# Nanobody variants against RaiA

RaiA is a bacterial ribosome-associated inhibitor of translation. The site considered here lies mainly on two of its helices and the loops leading into them, a surface that mixes charged, polar and hydrophobic side chains.

Target sequence: MRTQITAVHFNATDTLKDFAETEVQRLLKFADDILHCEIEFTFNKQDKKTNIHISVDGTVLNASAISDDFRKSTVLAVDKLEVQVKKYKEKTHAKH

The binder is a nanobody, a single antibody domain with three binding loops called CDR1, CDR2 and CDR3.

Starting sequence: EVQLVESGGGVVQPGGSLRLSCAASGFTFRYHAMAWYRQAAGIERELIASIYTSGKTTYVDSVKGRFTISRDNSENTMYLQMNSLRAEDTGLYYCARIDFMHDEADYWGQGTLVTVSS

Structure prediction before any mutation:
């Protein structure tokens, strides 16, 4: 899985990037065919948003979360994507 | 109520080994990069090794190949394995927590003394 990280209007530290890359690795437990993962950090005053897009077998799944801490927002966004990945894999298996 | 408690320091002969531990409490350990700093007499505290939340590590050249930093997130503990110790490794060793917004130490332990007798 290839991961790209963008921070809008600020420079993400190496520690923040490393944390986010580690969190998205959790999705591989449920889908080993994830090709690309794009993580975007934005903020507006105290609101810290993490937005994540993943490519799975030609489909794009997306989730985001807002909190006062980019790490918390990242965990929450990955939690939402985990639910979507599980549902996607259920539908793929049911096709058989 | 962030606490970092170092242990494992002592007196050792040149070429010897020591293992330092840093017990962390009062924060979500797995969310933080951590580091070891050392301070020799008359010198500013210097970063010697760091470890990311992923387990990725960095080292300064003077300890690379001799020191190994590690962490156990289930035990909220960071370690420093120090091998092939030299007289110049003598100093006070500090555990530090790294602030993820600035990549700077924001909390320190009290330090543990390592003495390499020459």
């Amino acid at each position: 899985m290839r991961t790209q990280i963008t921070a809008v209007h600020f420079n993400a530290t190496d520690t923040l990037k490393d944390f986010a890359e580690t969190e998205v690795q959790r999705l591989l437990k449920f889908a080993d065919d994830i090709l690309h993962c794009e993580i975007e950090f934005t903020f507006n005053k105290q609101d810290k948003k993490t937005n994540i897009h993943i490519s799975v077998d030609g489909t794009v799944l997306n989730a985001s979360a807002i909190s006062d801490d980019f790490r918390k927002s990242t965990v929450l966004a990955v939690d939402k994507l985990e639910v979507q990945v599980k549902k996607y894999k259920e539908k793929t298996h049911a096709k058989h | 109520e962030v606490q970092l408690v170092e242990s494992g320091g002592g007196v050792v002969q040149p070429g010897g080994s020591l293992r330092l531990s840093c017990a962390a409490s009062g924060f979500t350990f797995r969310y933080h990069a951590m580091a070891w700093y050392r301070q020799a007499a008359g010198i500013e505290r210097e970063l010697i090794a760091s470890i990311y939340t992923s387990g990725k590590t960095t080292y300064v050249d003077s300890v690379k190949g001799r020191f190994t930093i590690s962490r156990d997130n289930s035990e909220n503990t960071m370690y420093l394995q120090m091998n092939s110790l030299r007289a110049e490794d003598t100093g006070l060793y500090y555990c530090a927590r790294i602030d993820f917004m600035h990549d700077e130490a924001d909390y320190w332990g009290q330090g543990t003394l390592v003495t390499v007798s020459s």

All structures and outcomes here are model predictions, and experiments might show something different. Residues are numbered sequentially along each chain, with no antibody numbering scheme. Each variant is compared with its parent, the best design up to that point.

## CDR2 and CDR3 along the acidic helix

What happens with Ser54→Glu in the binder's CDR2, where serine hydrogen-bonds to the target's Asp18 through both its backbone and its side chain? The variant ranks far lower, and serine stays. The nanobody can no longer be placed reliably on RaiA, so its new contacts are unknown. The likely cause is the loss of a small, closely fitting hydrogen-bond donor, perhaps compounded by bringing a negative charge next to Asp18.

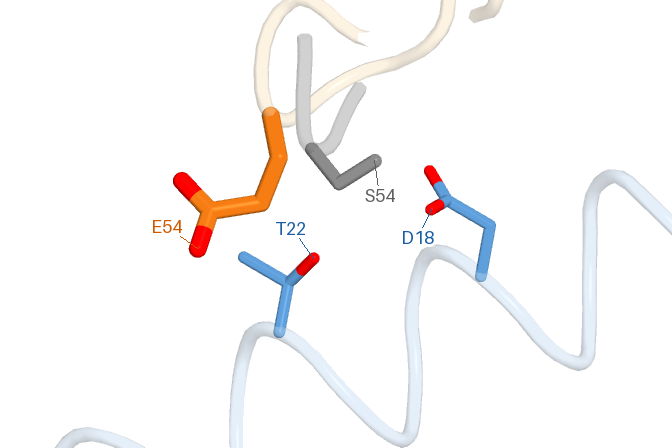
Ser54→Glu beside the target's Asp18 and Thr22, with the old side chain in gray, the new one in orange and target residues in blue. In every panel, a dashed line is a polar contact in that particular model; the text counts only contacts that most of the models share.

How does Asp103→Asn in CDR3 fare? The binder's aspartate rests against the target's Thr13 and Thr15 and hydrogen-bonds to Thr15 and the backbone of Asp14, while lying near Asp14's own negative charge. This edit ranks far lower and is dropped, with no dependable binding arrangement predicted. Asparagine removes the like charge, but it also turns a hydrogen-bond acceptor into a donor, which probably suits the target's donors poorly.

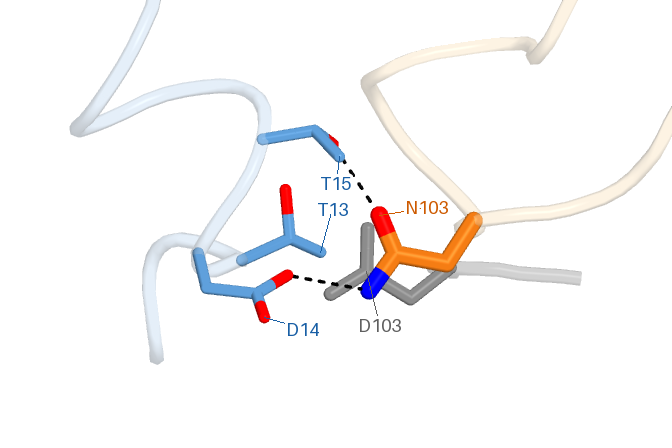
Asp103→Asn with the target's Thr13, Asp14 and Thr15.

What about Asp103→Glu, which lengthens the acidic side chain that meets the target's Thr13, Asp14 and Thr15? It ranks lower than the parent, so aspartate remains. The modelled complex is too uncertain to show what glutamate touches. The loss is smaller than with asparagine, suggesting that the carboxylate matters and that its reach must also match the site.

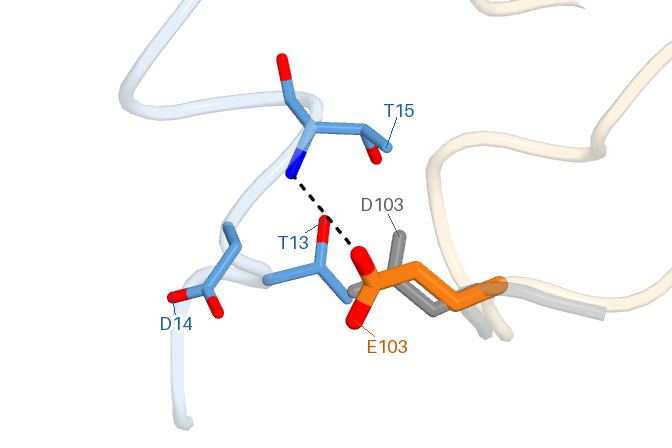
Asp103→Glu next to Thr13, Asp14 and Thr15 of the target.

In CDR2, the binder's Lys56 forms a salt bridge with the target's Glu21, so what does Lys56→Tyr do? The result ranks far lower, and lysine is kept. No trustworthy placement emerges for the variant. Tyrosine cannot form a salt bridge, and a bulky neutral ring is plausibly a poor substitute for a flexible positive side chain beside an acidic helix.

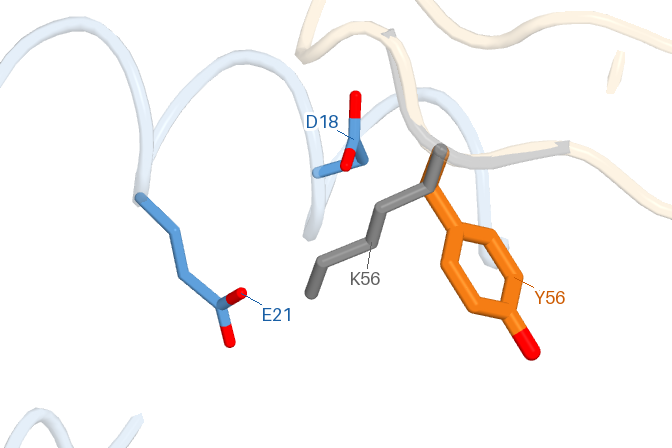
Lys56→Tyr, laid onto the parent's pose, near the target's Asp18 and Glu21.

## Contacts with the target's phenylalanines

What is the effect of Met101→Asn in CDR3, where methionine lies against the target's Phe70? The variant ranks lower and is set aside. Its position on the target is uncertain, but general chemistry offers a reason. Methionine's long, nonpolar side chain can mould itself to an aromatic ring, whereas asparagine is shorter and costly to remove from water.

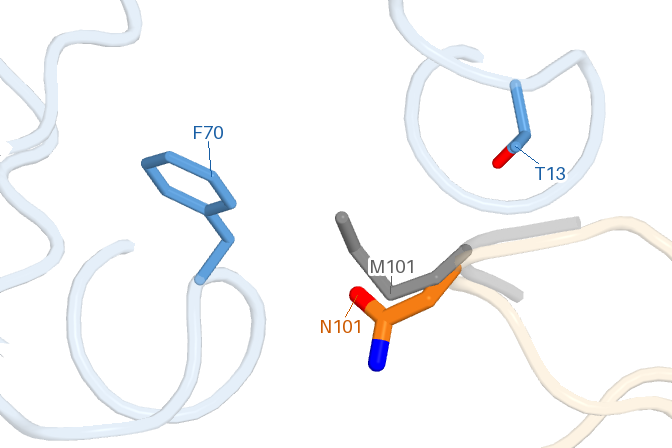
Met101→Asn with the target's Thr13 and Phe70.

How does CDR1 respond to Tyr31→Val? The binder's tyrosine sits against the target's Phe19 and Arg71, and its backbone hydrogen-bonds to Arg71. With valine the design ranks far lower, leaving the parent unchanged. The prediction does not settle on a reliable complex. Valine is hydrophobic, but its short, branched side chain probably cannot cover the surface that the ring spans.

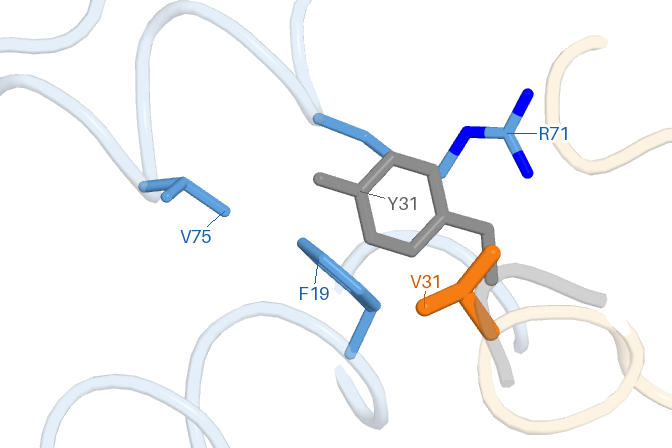
Tyr31→Val among the target's Phe19, Arg71 and Val75.

## Around the target's Asp18 and Arg71

What follows from Ser54→Thr, which adds a methyl group to the binder residue that hydrogen-bonds to the target's Asp18? This variant ranks far lower and is not kept. Its contacts cannot be read with any certainty. Since threonine still has a hydroxyl, that group alone appears insufficient. The added branch may crowd the loop or turn its donors away from Asp18.

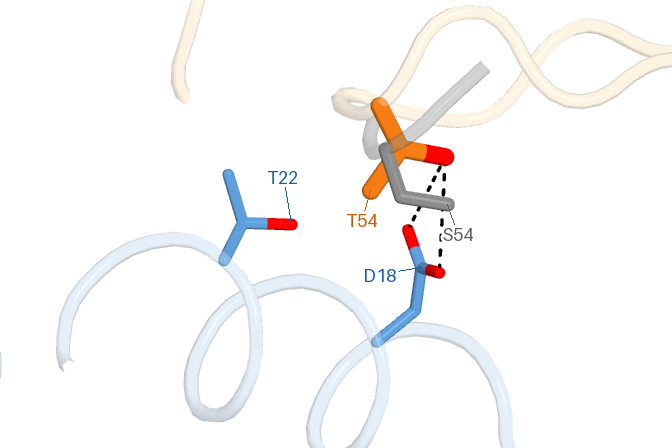
Ser54→Thr near Asp18 and Thr22 of the target.

And Ser54→Tyr, which replaces the same partner of the target's Asp18 with a ring bearing a hydroxyl? It too ranks far lower, again without a well-defined complex, and serine stays. Tyrosine holds its hydroxyl much farther from the backbone. Together, the glutamate, threonine and tyrosine variants suggest that this position needs serine's small size and particular hydrogen-bond geometry.

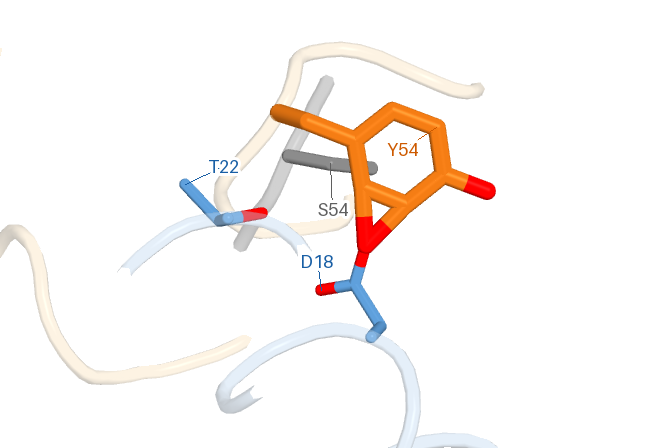
Ser54→Tyr with the target's Asp18 and Thr22.

What does His32→Tyr do in CDR1, where histidine hydrogen-bonds to the target's Arg71? The variant ranks far higher and becomes the parent. Tyr32 also hydrogen-bonds to Arg71, and in addition it lies against that residue. Arginine offers a flat charged group and a hydrocarbon stem, both good partners for an aromatic ring, so the added packing probably explains the gain. Elsewhere, the binder's Thr53 loses its backbone hydrogen bond to the target's Asp18.

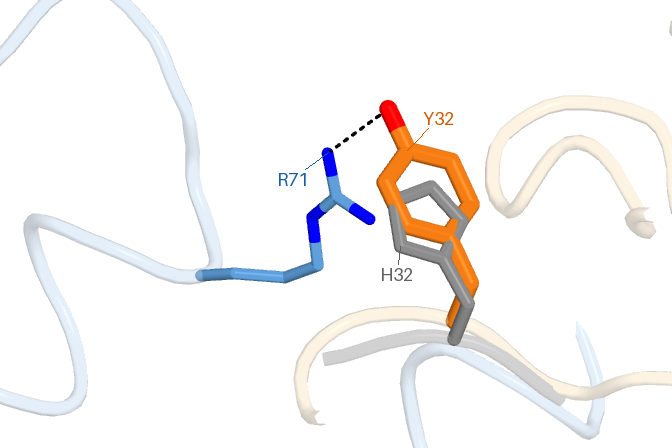
His32→Tyr beside the target's Arg71.

Does Tyr52→Phe in CDR2 change anything, given that the tyrosine lies across the target's Asp14, Thr15 and Asp18? The two designs rank about the same, and the parent keeps Tyr52. Phenylalanine touches the same target residues, and the backbone hydrogen bond from the binder's Thr53 to Asp18 returns. The ring seems to do the work here, with little contribution from the hydroxyl.

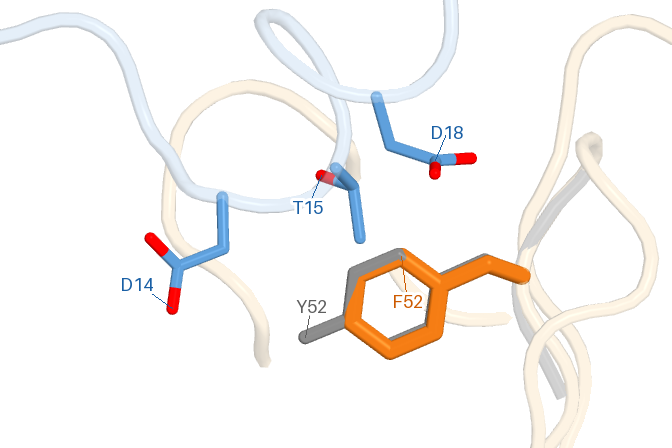
Tyr52→Phe with the target's Asp14, Thr15 and Asp18.

## CDR3 and the target's loops

How does Asp103→Tyr fare, putting a ring where the binder's aspartate hydrogen-bonds to the target's Thr15 and the backbone of Asp14? It ranks far lower and is discarded, and no credible docked structure results. Like the asparagine and glutamate variants, it points to a need for a short carboxylate. Backbone NH groups at the start of a helix often welcome such a group, which may outweigh repulsion from Asp14.

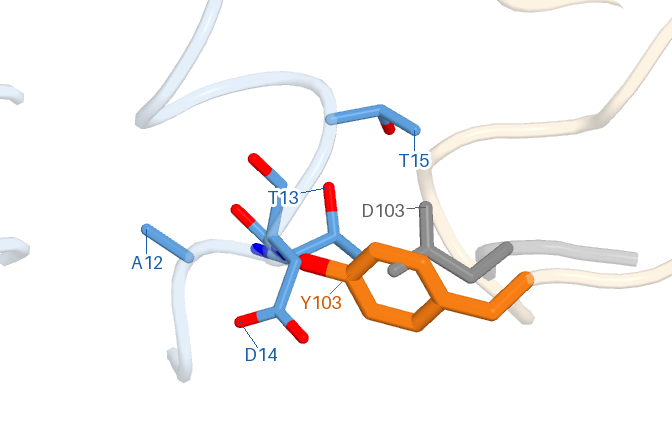
Asp103→Tyr, laid onto the parent's pose, with the target's Ala12, Thr13, Asp14 and Thr15.

What comes of Asp99→Tyr, at a CDR3 position that only grazes the target's Thr15? The edit ranks lower, so Asp99 remains. Tyrosine finds no consistent partner on the target, although the binder's Thr53 regains its backbone hydrogen bond to the target's Asp18. These contacts do not explain the decline, and an effect on the loop's shape is only a possibility.

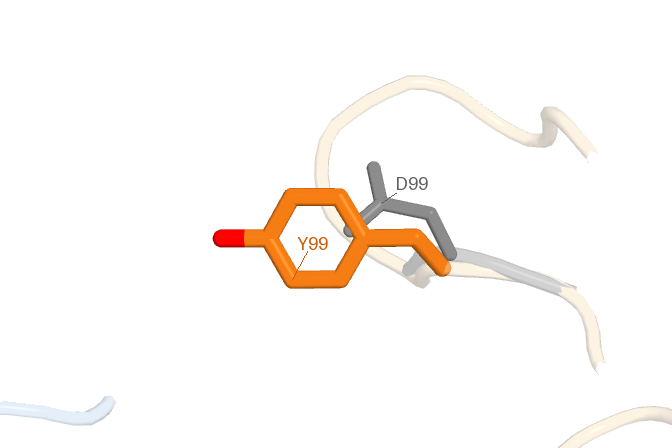
Asp99→Tyr, with no target residue close enough to be drawn.

The binder's His102 makes only glancing contact with the target's Thr13, so what happens with His102→Thr? This variant ranks higher, and Thr102 is carried forward alongside Tyr32. Threonine brushes Thr13 just as lightly, leaving the gain unexplained by contacts. It might favor a useful conformation of CDR3, whose neighboring residues meet the target directly.

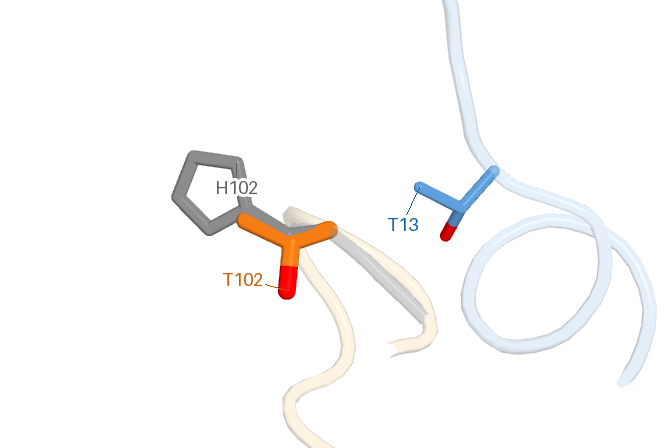
His102→Thr near the target's Thr13.

What does an added hydroxyl do in Phe100→Tyr? The binder's phenylalanine nestles against the target's Leu16, Asp69 and Arg71, while its backbone hydrogen-bonds to Thr13 and Thr15. The tyrosine variant ranks higher and takes over as the parent.

Tyr100 keeps that packing, extends it to the target's Thr15 and Phe70, and adds hydrogen bonds to Asp69 and the backbone of Phe70. Its backbone bond to Thr13 persists, but the one to Thr15 goes, and the binder's Ala33 and Asp103 no longer rest against Thr15. The hydroxyl probably repays these losses by reaching polar partners while the ring stays tucked in.

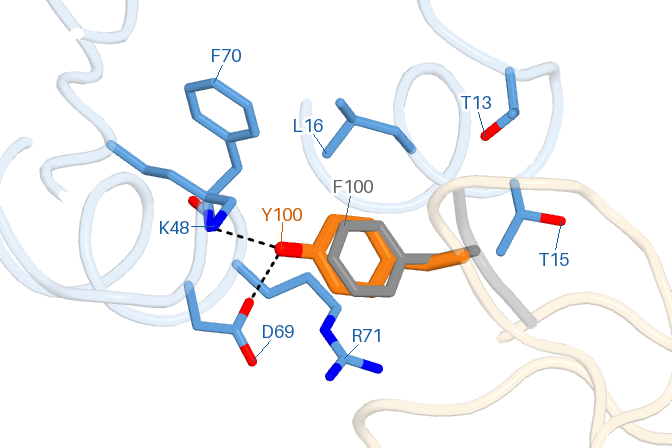
Phe100→Tyr among the target's Thr13, Thr15, Leu16, Lys48, Asp69, Phe70 and Arg71.

What about Tyr100→Gln, which puts a flexible amide in place of the side chain that now spans the target's Thr15, Leu16, Asp69, Phe70 and Arg71? The design ranks far lower, and Tyr100 stays. Glutamine hydrogen-bonds to Asp69 and Arg71 and keeps the backbone bond to the target's Thr13, but its packing is limited to Arg71. The binder's Ala33 and Asp103 settle back against Thr15. Hydrogen bonds apparently cannot make up for a ring that fills this space.

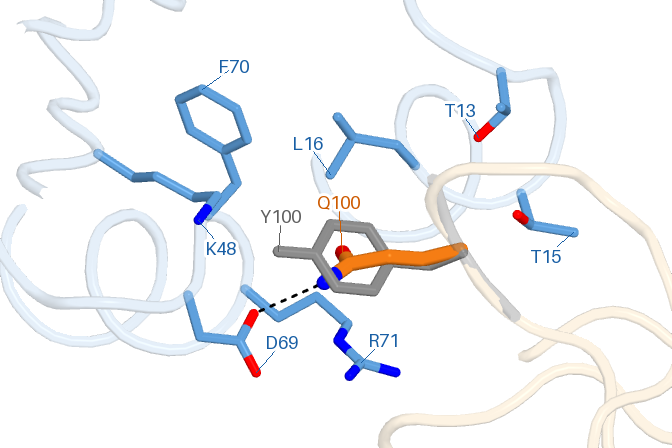
Tyr100→Gln with the target's Thr13, Thr15, Leu16, Lys48, Asp69, Phe70 and Arg71.

## CDR1 between the helices

How does Tyr31→Phe compare with the parent, whose tyrosine now touches the target's Phe19, Arg71 and Val75 and makes a backbone hydrogen bond to Arg71? The ranking is essentially unchanged, and tyrosine is retained. Phenylalanine reproduces all of those contacts. Set beside the large loss with valine, this suggests that position 31 depends on its ring and has little use for the hydroxyl.

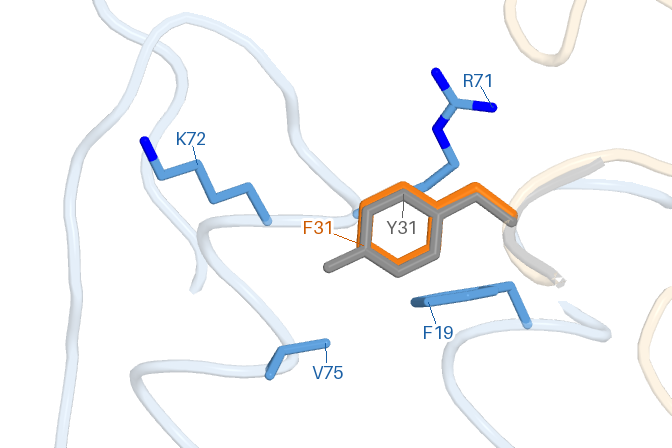
Tyr31→Phe with the target's Phe19, Arg71, Lys72 and Val75.

## The whole interface

The best design carries His32→Tyr, His102→Thr and Phe100→Tyr. It ranks far higher than the starting nanobody, and its interface is predicted with confidence.

Final sequence: EVQLVESGGGVVQPGGSLRLSCAASGFTFRYYAMAWYRQAAGIERELIASIYTSGKTTYVDSVKGRFTISRDNSENTMYLQMNSLRAEDTGLYYCARIDYMTDEADYWGQGTLVTVSS

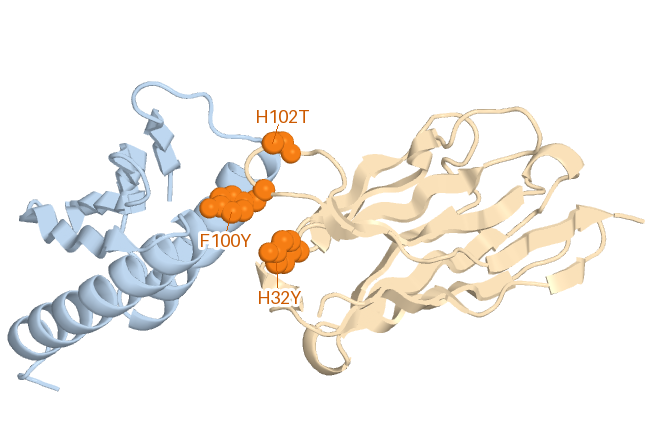
The final complex, with the target in pale blue, the binder in pale orange and the side chains that differ from the start as orange spheres.

The predictions favor aromatic rings at binder positions 31, 32 and 100, gathered around the target's Arg71. Tyrosine is preferred at 32 and 100, where it combines packing with hydrogen bonds. At 31, and at 52 on the acidic helix, tyrosine and phenylalanine do about equally well. A ring's hydroxyl thus seems to pay where it has a partner.

The favored polar anchors are short: the binder's Ser54, alongside Thr53, for the target's Asp18, and the binder's Asp103 for the target's Thr15 and Asp14 backbone. Nonpolar Met101 suits the target's Phe10 and Phe70. Lysine is favored over tyrosine at binder position 56, although its starting salt bridge is not among the final contacts. The preferences for Asp99 and Thr102 in CDR3 have no clear explanation at the interface.

For predicted binding, the edits to avoid are those that enlarge Ser54, alter the length or charge of Asp103, put a short polar side chain at 101, or remove the ring at 31 or 100.